# Mutating an antibody Fv against a Spy/CpxP family chaperone

Our target is a Spy/CpxP family protein refolding chaperone from the Bacteroidota/Chlorobiota group.

Target sequence: MKLHILRWLMPMLFGMVLLGQPLHAQDTDDIIEKLRLTQTQRDQVKKLREAFRKETEPMRAEINRLLEEEKALKKAAKVNTDQLKSVLKLRADKEVELSLALTTFVQNLEALFTPDQLKQWRALKEGK

Starting Fv, with heavy (H:) and light (L:) chains each numbered sequentially: VH: EVQLQQSGPELVQPGASVKISCKTSGYSFSNALIHWVKQSHGKSLEWIGGILVAINDISYKQSFKDKATLTVDKSSSTAYMELNSLTSEDSAVYYCATPHFAYWGQGTLVTVSA VL: DILLTQSPAILSVSPGERVSFSCRASQSVNKGLHWFQQRINGSPRLLIEYATKLASGIPSRFSGSGSGTDFTLTINSVESEDIADYYCQQGEYEPITFGSGTKLEIK

Here is the predicted structure of the unmutated complex.
């Protein structure tokens, strides 16, 4: 299960690690495994993750499309800087949408936790 | 402080339906998990189901799948349970509760008159 | 479904006595067993979560022990306000289930 989760989640959150974000997919999965969740809680986490994946899949697809468009514009002999700027702004807007979805998803996870689990979750996120 | 305020008692005829409300305060409803529980007079507690509000995901105990319908209204922070096709077997006190049953509503008495 | 069997059905004790409530699960629920108090005409009140953890605002005379299939709730020195029905509940697996209850009476 852990290896499947890592393969599934790494493409989704990899960019956030490169931008210096405090939380990424591998850290989230590792922290969740250390919380002794009941099977009921694990099932609820699975449902929240699937809903998050469905919500964010088109956002990630659009981000990838815009990255390919950026790459193509930069290969041109004369770079159209107005079009490049438009593409960069559209991608930034989508990355904001994705980040807000991630924030909401984390809030939904935290609402499932008991006070003791939430305390452990927050300590592990900070400590490192 | 967390409070769950349920609608008042219901006296209904067999074959009717009833819709019980559970209004929450002091609790983040948009992220909530709301449980519903039946307690027949002099008997133990029986879990009916629960609703994960963020994604409108509903779980029912199998015996209640055709009896109960769980819904929410996020704008009023209110959860609802509708019981259909009422019989005397449905006469009970019905509770709503938060995750881990940490907080409970005051209960709603439903009486199905013979 | 996981059956929770509580015994005995009725406990009758004098004030100040130590009393223990038993709950047995038909299969392991790990530490996912919780205890509730219900006074007459009241809603259930969480006493112990995860077999051993005292809930907020619950007097220290209450304690819980056990794991797997056998669980115990203990009141070290019973007080008159402890007259109630006591239920165990498992939330490890769906459907969530409750025990049949034990009524505490004070002589």
């Amino acid at each position: 299960m852990k290896l499947h989760i890592l393969r599934w989640l790494m493409p989704m959150l990899f960019g956030m690690v490169l931008l210096g974000q405090p939380l990424h997919a591998q850290d989230t999965d590792d922290i969740i495994e250390k919380l002794r969740l009941t099977q009921t809680q694990r099932d609820q986490v699975k449902k929240l993750r699937e809903a998050f994946r469905k919500e964010t899949e088109p956002m990630r697809a659009e981000i990838n499309r815009l990255l390919e468009e950026e790459k193509a514009l930069k290969k041109a002999a004369k770079v159209n800087t107005d079009q490049l700027k438009s593409v960069l702004k559209l991608r930034a807007d989508k990355e904001v949408e994705l980040s807000l979805a991630l924030t909401t998803f984390v809030q939904n996870l935290e609402a499932l936790f008991t006070p003791d689990q939430l305390k452990q979750w927050r300590a592990l996120k900070e400590g490192k | 402080e967390v409070q769950l305020q349920q609608s008042g008692p219901e006296l209904v005829q067999p074959g009717a339906s009833v819709k019980i409300s559970c209004k929450t305060s002091g609790y983040s409803f948009s992220n909530a998990l709301i449980h519903w529980v039946k307690q027949s007079h002099g008997k133990s507690l029986e879990w009916i189901g629960g609703i994960l509000v963020a994604i409108n995901d509903i779980s029912y105990k199998q015996s209640f799948k055709d009896k109960a319908t769980l819904t929410v209204d996020k704008s009023s922070s209110t959860a609802y349970m509708e019981l259909n096709s009422l019989t005397s077997e449905d006469s009970a006190v019905y509770y709503c509760a938060t995750p881990h049953f940490a907080y409970w509503g005051q209960g709603t008495l439903v009486t199905v008159s013979a | 479904d996981i059956l929770l069997t509580q015994s005995p059905a009725i406990l009758s004790v004098s004030p100040g006595e130590r009393v223990s409530f038993s709950c047995r699960a038909s299969q392991s629920v790990n530490k996912g067993l919780h205890w509730f108090q219900q006074r007459i005409n009241g809603s259930p009140r969480l006493l112990i979560e995860y077999a051993t953890k005292l809930a907020s605002g619950i007097p220290s005379r209450f304690s819980g022990s056990g794991s797997g299939t056998d669980f115990t709730l203990t009141i070290n020195s019973v007080e008159s306000e402890d007259i109630a029905d006591y239920y165990c509940q498992q939330g490890e697996y769906e459907p969530i289930t409750f025990g049949s209850g034990t009524k505490l009476e004070i002589k």

Every structure and every effect on binding we discuss comes from computer prediction, and none has been measured.

## L:Tyr50Leu

With L:Tyr50Leu, in CDR-L2, the binder appears to hold the target much more tightly in the model. The tyrosine rests against the target's Thr38 and Thr114. Leucine keeps Thr114 and trades Thr38 for Gln117, while the neighbouring framework residue L:Glu49 also comes to lie against Thr114. A compact, branched side chain may fit here better than a broad ring, letting the light chain settle closer. This variant becomes our incumbent, the design that subsequent variants build on and are compared with.

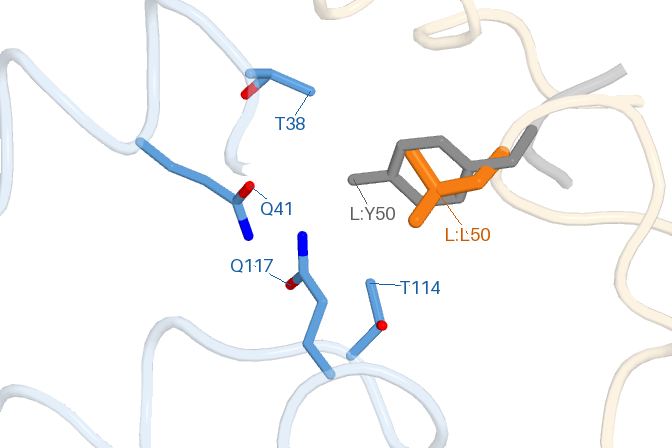
L:Tyr50Leu near Thr38, Gln41, Thr114 and Gln117, with the old side chain in gray, the new one in orange and target residues in blue. Dashes in these pictures mark polar contacts in a single prediction; the description keeps to bonds found in a majority of the models.

## L:Glu92Ser

The model suggests that L:Glu92Ser, in CDR-L3, leaves affinity far lower than before. The glutamate leans on the target's Thr38 and hydrogen-bonds with Gln39 and Thr40, largely backbone to backbone. With serine, the complex cannot be placed reliably, so we have no new contacts to read. Serine has the same backbone atoms, which suggests that the glutamate side chain helps hold them in position.

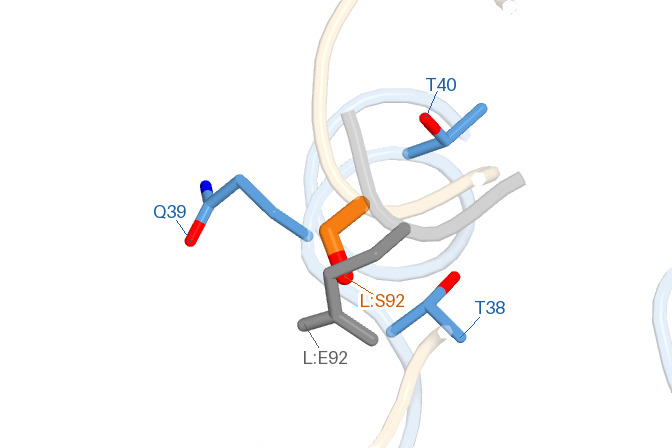
L:Glu92Ser with the target's Thr38, Gln39 and Thr40.

## L:Glu92Arg

The L:Glu92Arg variant's predicted affinity probably sinks far below the incumbent's. Again, glutamate's grip on Thr38 through Thr40 gives way to an uncertain binding arrangement. Arginine is long but oppositely charged, so length alone seems insufficient. Glutamate's shape, its charge or both may matter.

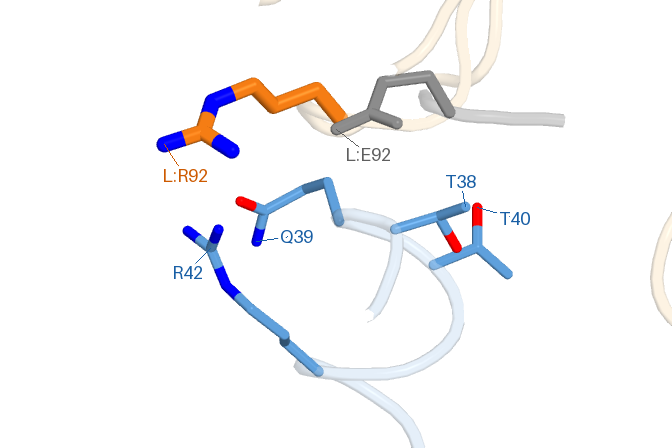
L:Glu92Arg with the target's Thr38, Gln39, Thr40 and Arg42.

## L:Gly32Ser

With L:Gly32Ser, in CDR-L1, the modelled binder appears to bind less tightly. Both residues only graze the target's Thr38, and farther away H:His100 loses touch with Gln41. Perhaps even a small side chain disturbs the loop, but the contacts offer no clear explanation. We keep glycine.

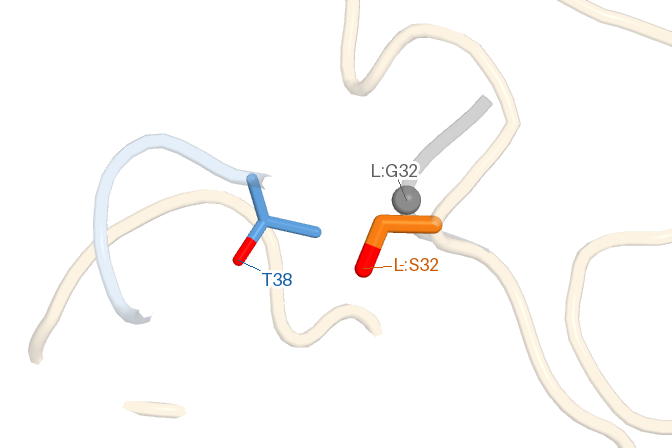
L:Gly32Ser beside the target's Thr38.

## H:Leu33Met

The model suggests that H:Leu33Met, in CDR-H1, leaves affinity about where it was. Leucine just brushes the target's Gln44, and so does methionine. Neither hydrophobic side chain offers the glutamine's amide a good hydrogen-bonding partner, which may be why the swap matters so little. The incumbent stands.

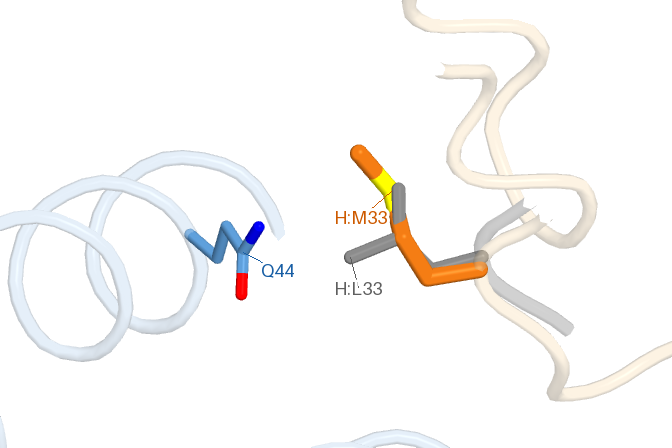
H:Leu33Met beside the target's Gln44.

## H:Leu33Asn

The H:Leu33Asn variant's predicted affinity probably rises above the incumbent's. Where leucine makes glancing contact, asparagine forms a hydrogen bond with Gln44. Amides can both donate and accept such bonds, so this pairing plausibly supplies what leucine and methionine lack.

The surroundings shift too. H:Asn31 exchanges packing against Gln107 for a hydrogen bond to its backbone, and nestles against Asn108 and Ala111. Meanwhile, H:Ile55 leaves Ala51 and H:His100 leaves Gln41. We carry H:Leu33Asn forward.

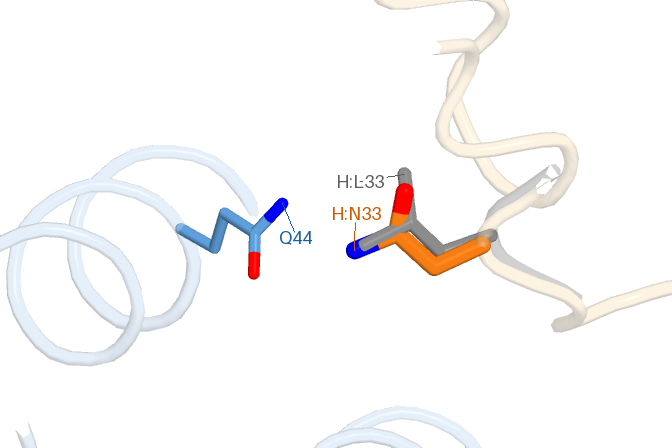
H:Leu33Asn beside the target's Gln44.

## L:Glu92Ser, alongside H:Asn33

With L:Glu92Ser on this background, the binder is predicted to bind far less tightly. The glutamate's contacts with Thr38, Gln39 and Thr40 are again replaced by a complex too uncertain to interpret. The heavy chain's new hydrogen bonds apparently cannot compensate, and glutamate stays.

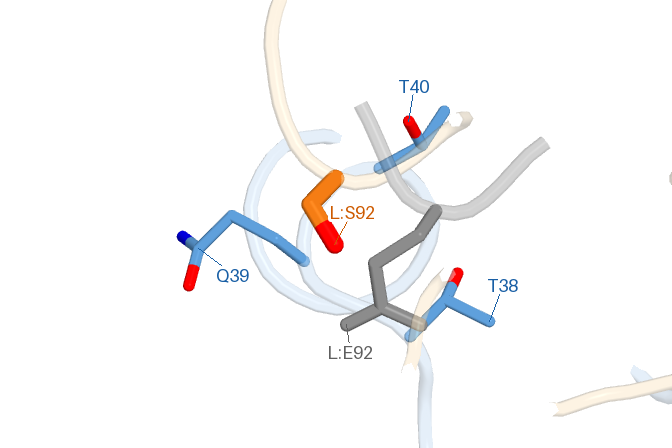
L:Glu92Ser in the H:Asn33 background, with the target's Thr38, Gln39 and Thr40.

## H:Asn31Leu

The model suggests that H:Asn31Leu, in CDR-H1, leaves affinity much lower than before. Asparagine hydrogen-bonds to Asn108 and the Gln107 backbone, and sits against Asn108 and Ala111. Leucine touches Gln107 and Asn108, but its side chain cannot hydrogen-bond.

Although H:Ile55 regains Ala51, both H:Asn33 and H:Leu52 let go of Gln44. A greasy side chain on this polar patch may therefore unsettle neighbouring parts of the heavy chain. We retain asparagine.

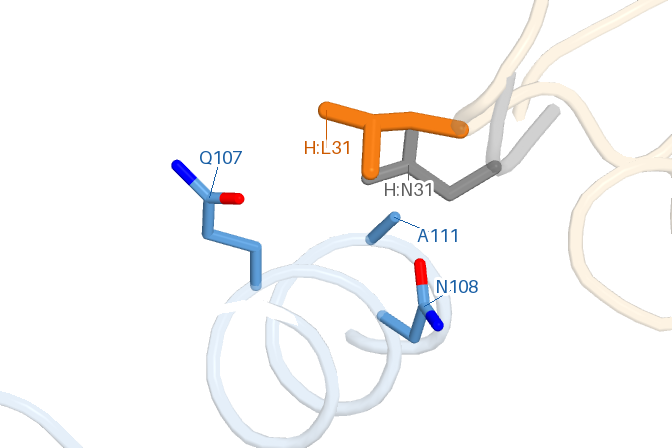
H:Asn31Leu with the target's Gln107, Asn108 and Ala111.

## H:Pro99Asn and L:Gly91Val

The predicted affinity of the variant combining H:Pro99Asn and L:Gly91Val probably climbs above the incumbent's. In CDR-H3, proline skims the target's Ala111, while asparagine finds no consistent partner. In CDR-L3, valine preserves glycine's backbone hydrogen bond to Thr40. Elsewhere, H:Ile55 recovers Ala51, and H:Asn31 gives up its hydrogen bonds to Gln107 and Asn108, so those bonds appear dispensable here.

These contacts do not readily explain the gain. Replacing proline or glycine changes the shapes a loop can adopt, which may contribute, but we cannot credit either mutation alone. Both enter the incumbent.

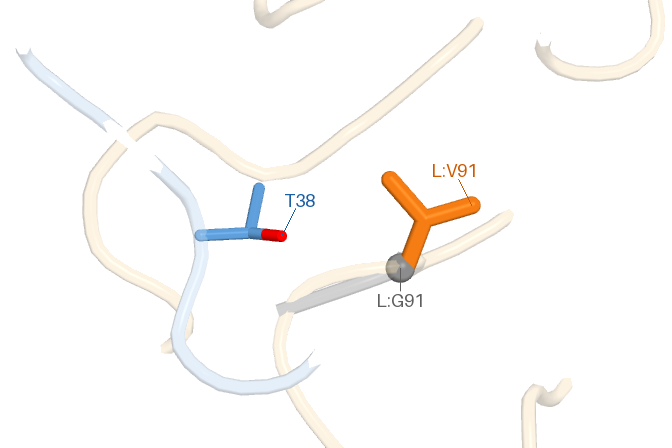
L:Gly91Val, one of the paired mutations, near the target's Thr38.

## L:Tyr93Phe

With L:Tyr93Phe, in CDR-L3, the binder appears in the prediction to bind about as tightly. Either ring lies against the target's Gln39, so the tyrosine hydroxyl seems to add little. The incumbent is unchanged.

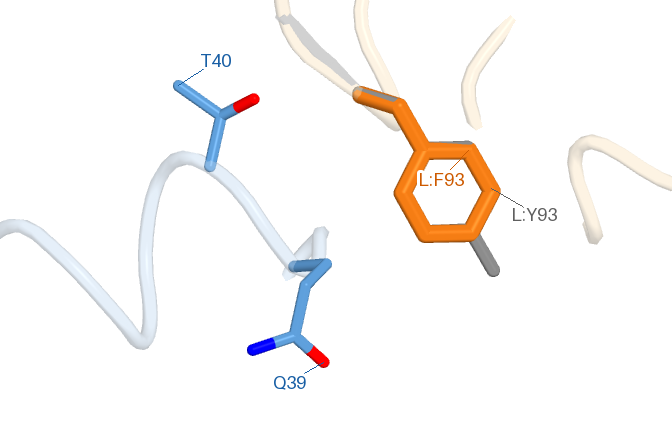
L:Tyr93Phe with the target's Gln39 and Thr40.

## H:Ile55Phe

The model suggests that H:Ile55Phe, in CDR-H2, leaves affinity far below its previous level. Isoleucine fits against Lys47, Leu48 and Ala51 on a target helix, whereas phenylalanine reaches only Leu48. H:Asn31 slips off Asn108, and H:Asn33 and H:Leu52 lose Gln44.

On the light chain, L:Glu49 gains hydrogen bonds to Thr114 and the Asp116 backbone, but approaches that aspartate's like charge. The ring may be too bulky for the site, shifting the whole Fv. Isoleucine stays.

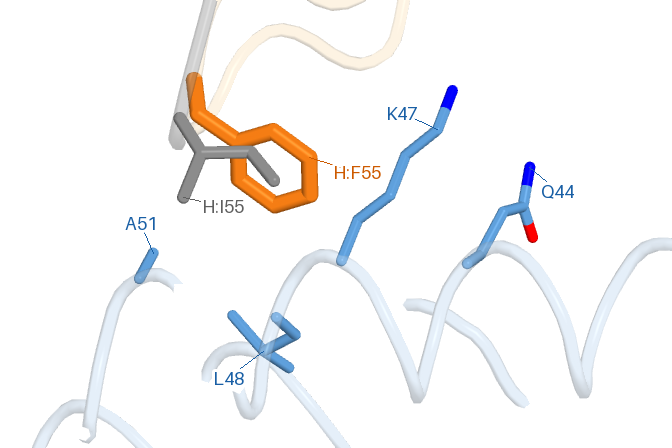
H:Ile55Phe with the target's Gln44, Lys47, Leu48 and Ala51.

## L:Glu92Thr

The L:Glu92Thr variant's computed affinity probably falls below the incumbent's, though less steeply than we saw with serine or arginine. Threonine preserves backbone hydrogen bonding to Thr40, but loses glutamate's bonds to Gln39 and its contact with Thr38. Its branched side chain may partly support the loop's shape. We keep glutamate.

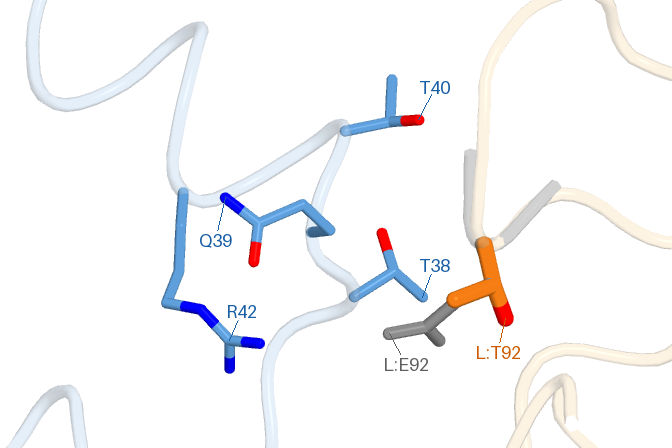
L:Glu92Thr with the target's Thr38, Gln39, Thr40 and Arg42.

## L:Tyr93Arg

With L:Tyr93Arg, the modelled binder appears to hold on about as tightly as before. Tyrosine lies against Gln39, while arginine only flanks Gln39 and Thr40. The ring's contact thus seems to contribute little, and a positive charge is tolerated. We stay with the incumbent.

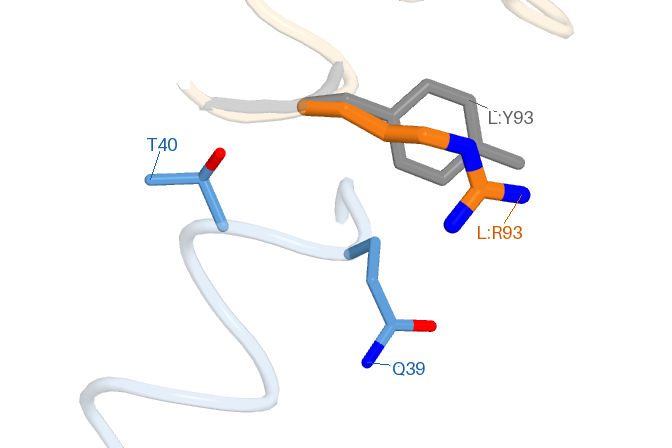
L:Tyr93Arg with the target's Gln39 and Thr40.

## L:Leu50Tyr and L:Tyr93Ser

The model suggests that L:Leu50Tyr together with L:Tyr93Ser leaves affinity lower than before. The restored tyrosine touches Thr114, just as leucine does in the incumbent. Serine abandons Gln39 and merely brushes Thr40.

The reversion is a natural suspect, given our earlier comparison at L:50 and the tolerance at L:93. But serine is untested alone, so either mutation could contribute. Neither is kept.

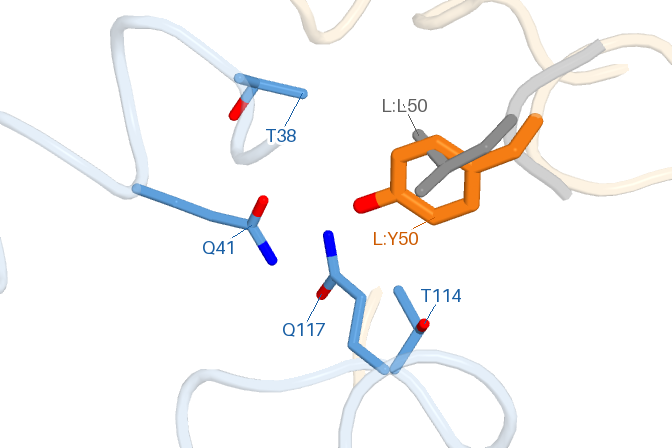
L:Leu50Tyr, one of the paired mutations, near the target's Thr38, Gln41, Thr114 and Gln117.

## H:Ile55Lys

The H:Ile55Lys variant's predicted affinity probably drops far below the incumbent's. Like phenylalanine, lysine keeps Leu48 while losing Lys47 and Ala51. H:Asn33 loses its bond to Gln44, and H:Asn31 slides from Asn108 and Ala111 to Gln107. New contacts from H:His100 to Gln41 and H:Ala102 to Pro115 do not make up the difference.

Positive charge near the target's Lys47 may hurt, but uncharged phenylalanine also fares poorly. The simpler inference is that this site suits isoleucine's compact, branched shape, and we retain it.

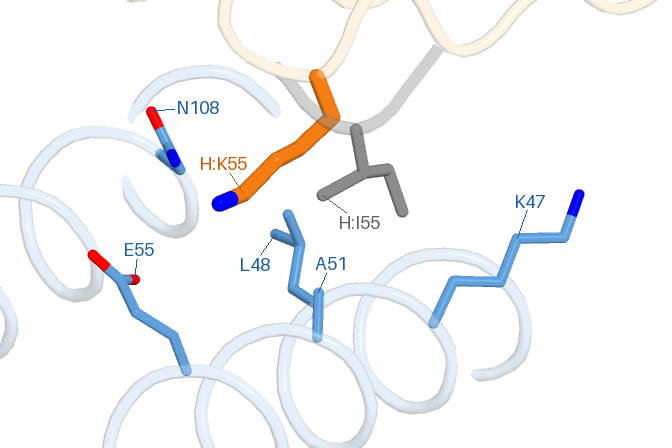
H:Ile55Lys with the target's Lys47, Leu48, Ala51, Glu55 and Asn108.

## The design with H:Leu33Asn, H:Pro99Asn, L:Tyr50Leu and L:Gly91Val

Our best design carries these four mutations. Its interface is modelled with confidence, and it is predicted to bind much more tightly than the starting Fv.

Final sequence: VH: EVQLQQSGPELVQPGASVKISCKTSGYSFSNANIHWVKQSHGKSLEWIGGILVAINDISYKQSFKDKATLTVDKSSSTAYMELNSLTSEDSAVYYCATNHFAYWGQGTLVTVSA VL: DILLTQSPAILSVSPGERVSFSCRASQSVNKGLHWFQQRINGSPRLLIELATKLASGIPSRFSGSGSGTDFTLTINSVESEDIADYYCQQVEYEPITFGSGTKLEIK

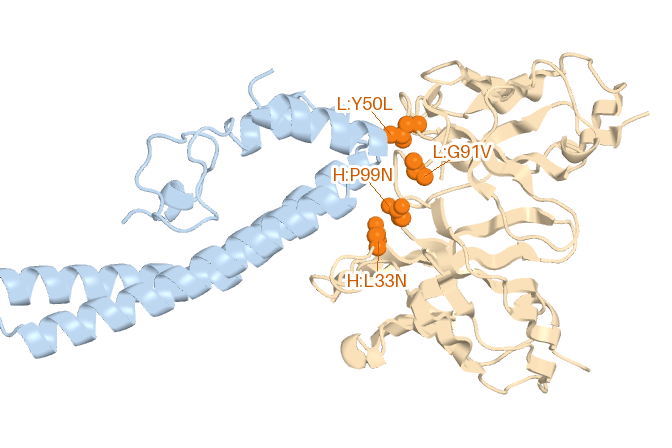
The whole final complex, with the target in pale blue, the binder in pale orange and side chains that differ from the start as orange spheres.

So what does this target want? At its Thr38 to Thr40 stretch, the predictions favor backbone hydrogen bonding from CDR-L3, with glutamate at L:92. Against Lys47, Leu48 and Ala51, they favor a compact hydrophobic side chain, isoleucine at H:55. They prefer small amides in CDR-H1, with H:Asn33 bonding to Gln44 and H:Asn31 beside Asn108 and Ala111. Near Thr114, they prefer leucine to tyrosine at L:50.

Other contacts persist without being tested by mutation. These include salt bridges from H:Asp57 to Lys47 and from L:Lys53 to Asp116, and hydrogen bonding from H:His100 to the backbone around Leu112. The predictions also favor H:Asn99 and L:Val91 as a pair, and leave room for phenylalanine or arginine at L:93.

They argue against serine, arginine or threonine at L:92, phenylalanine or lysine at H:55, leucine at H:31, and serine in place of L:Gly32.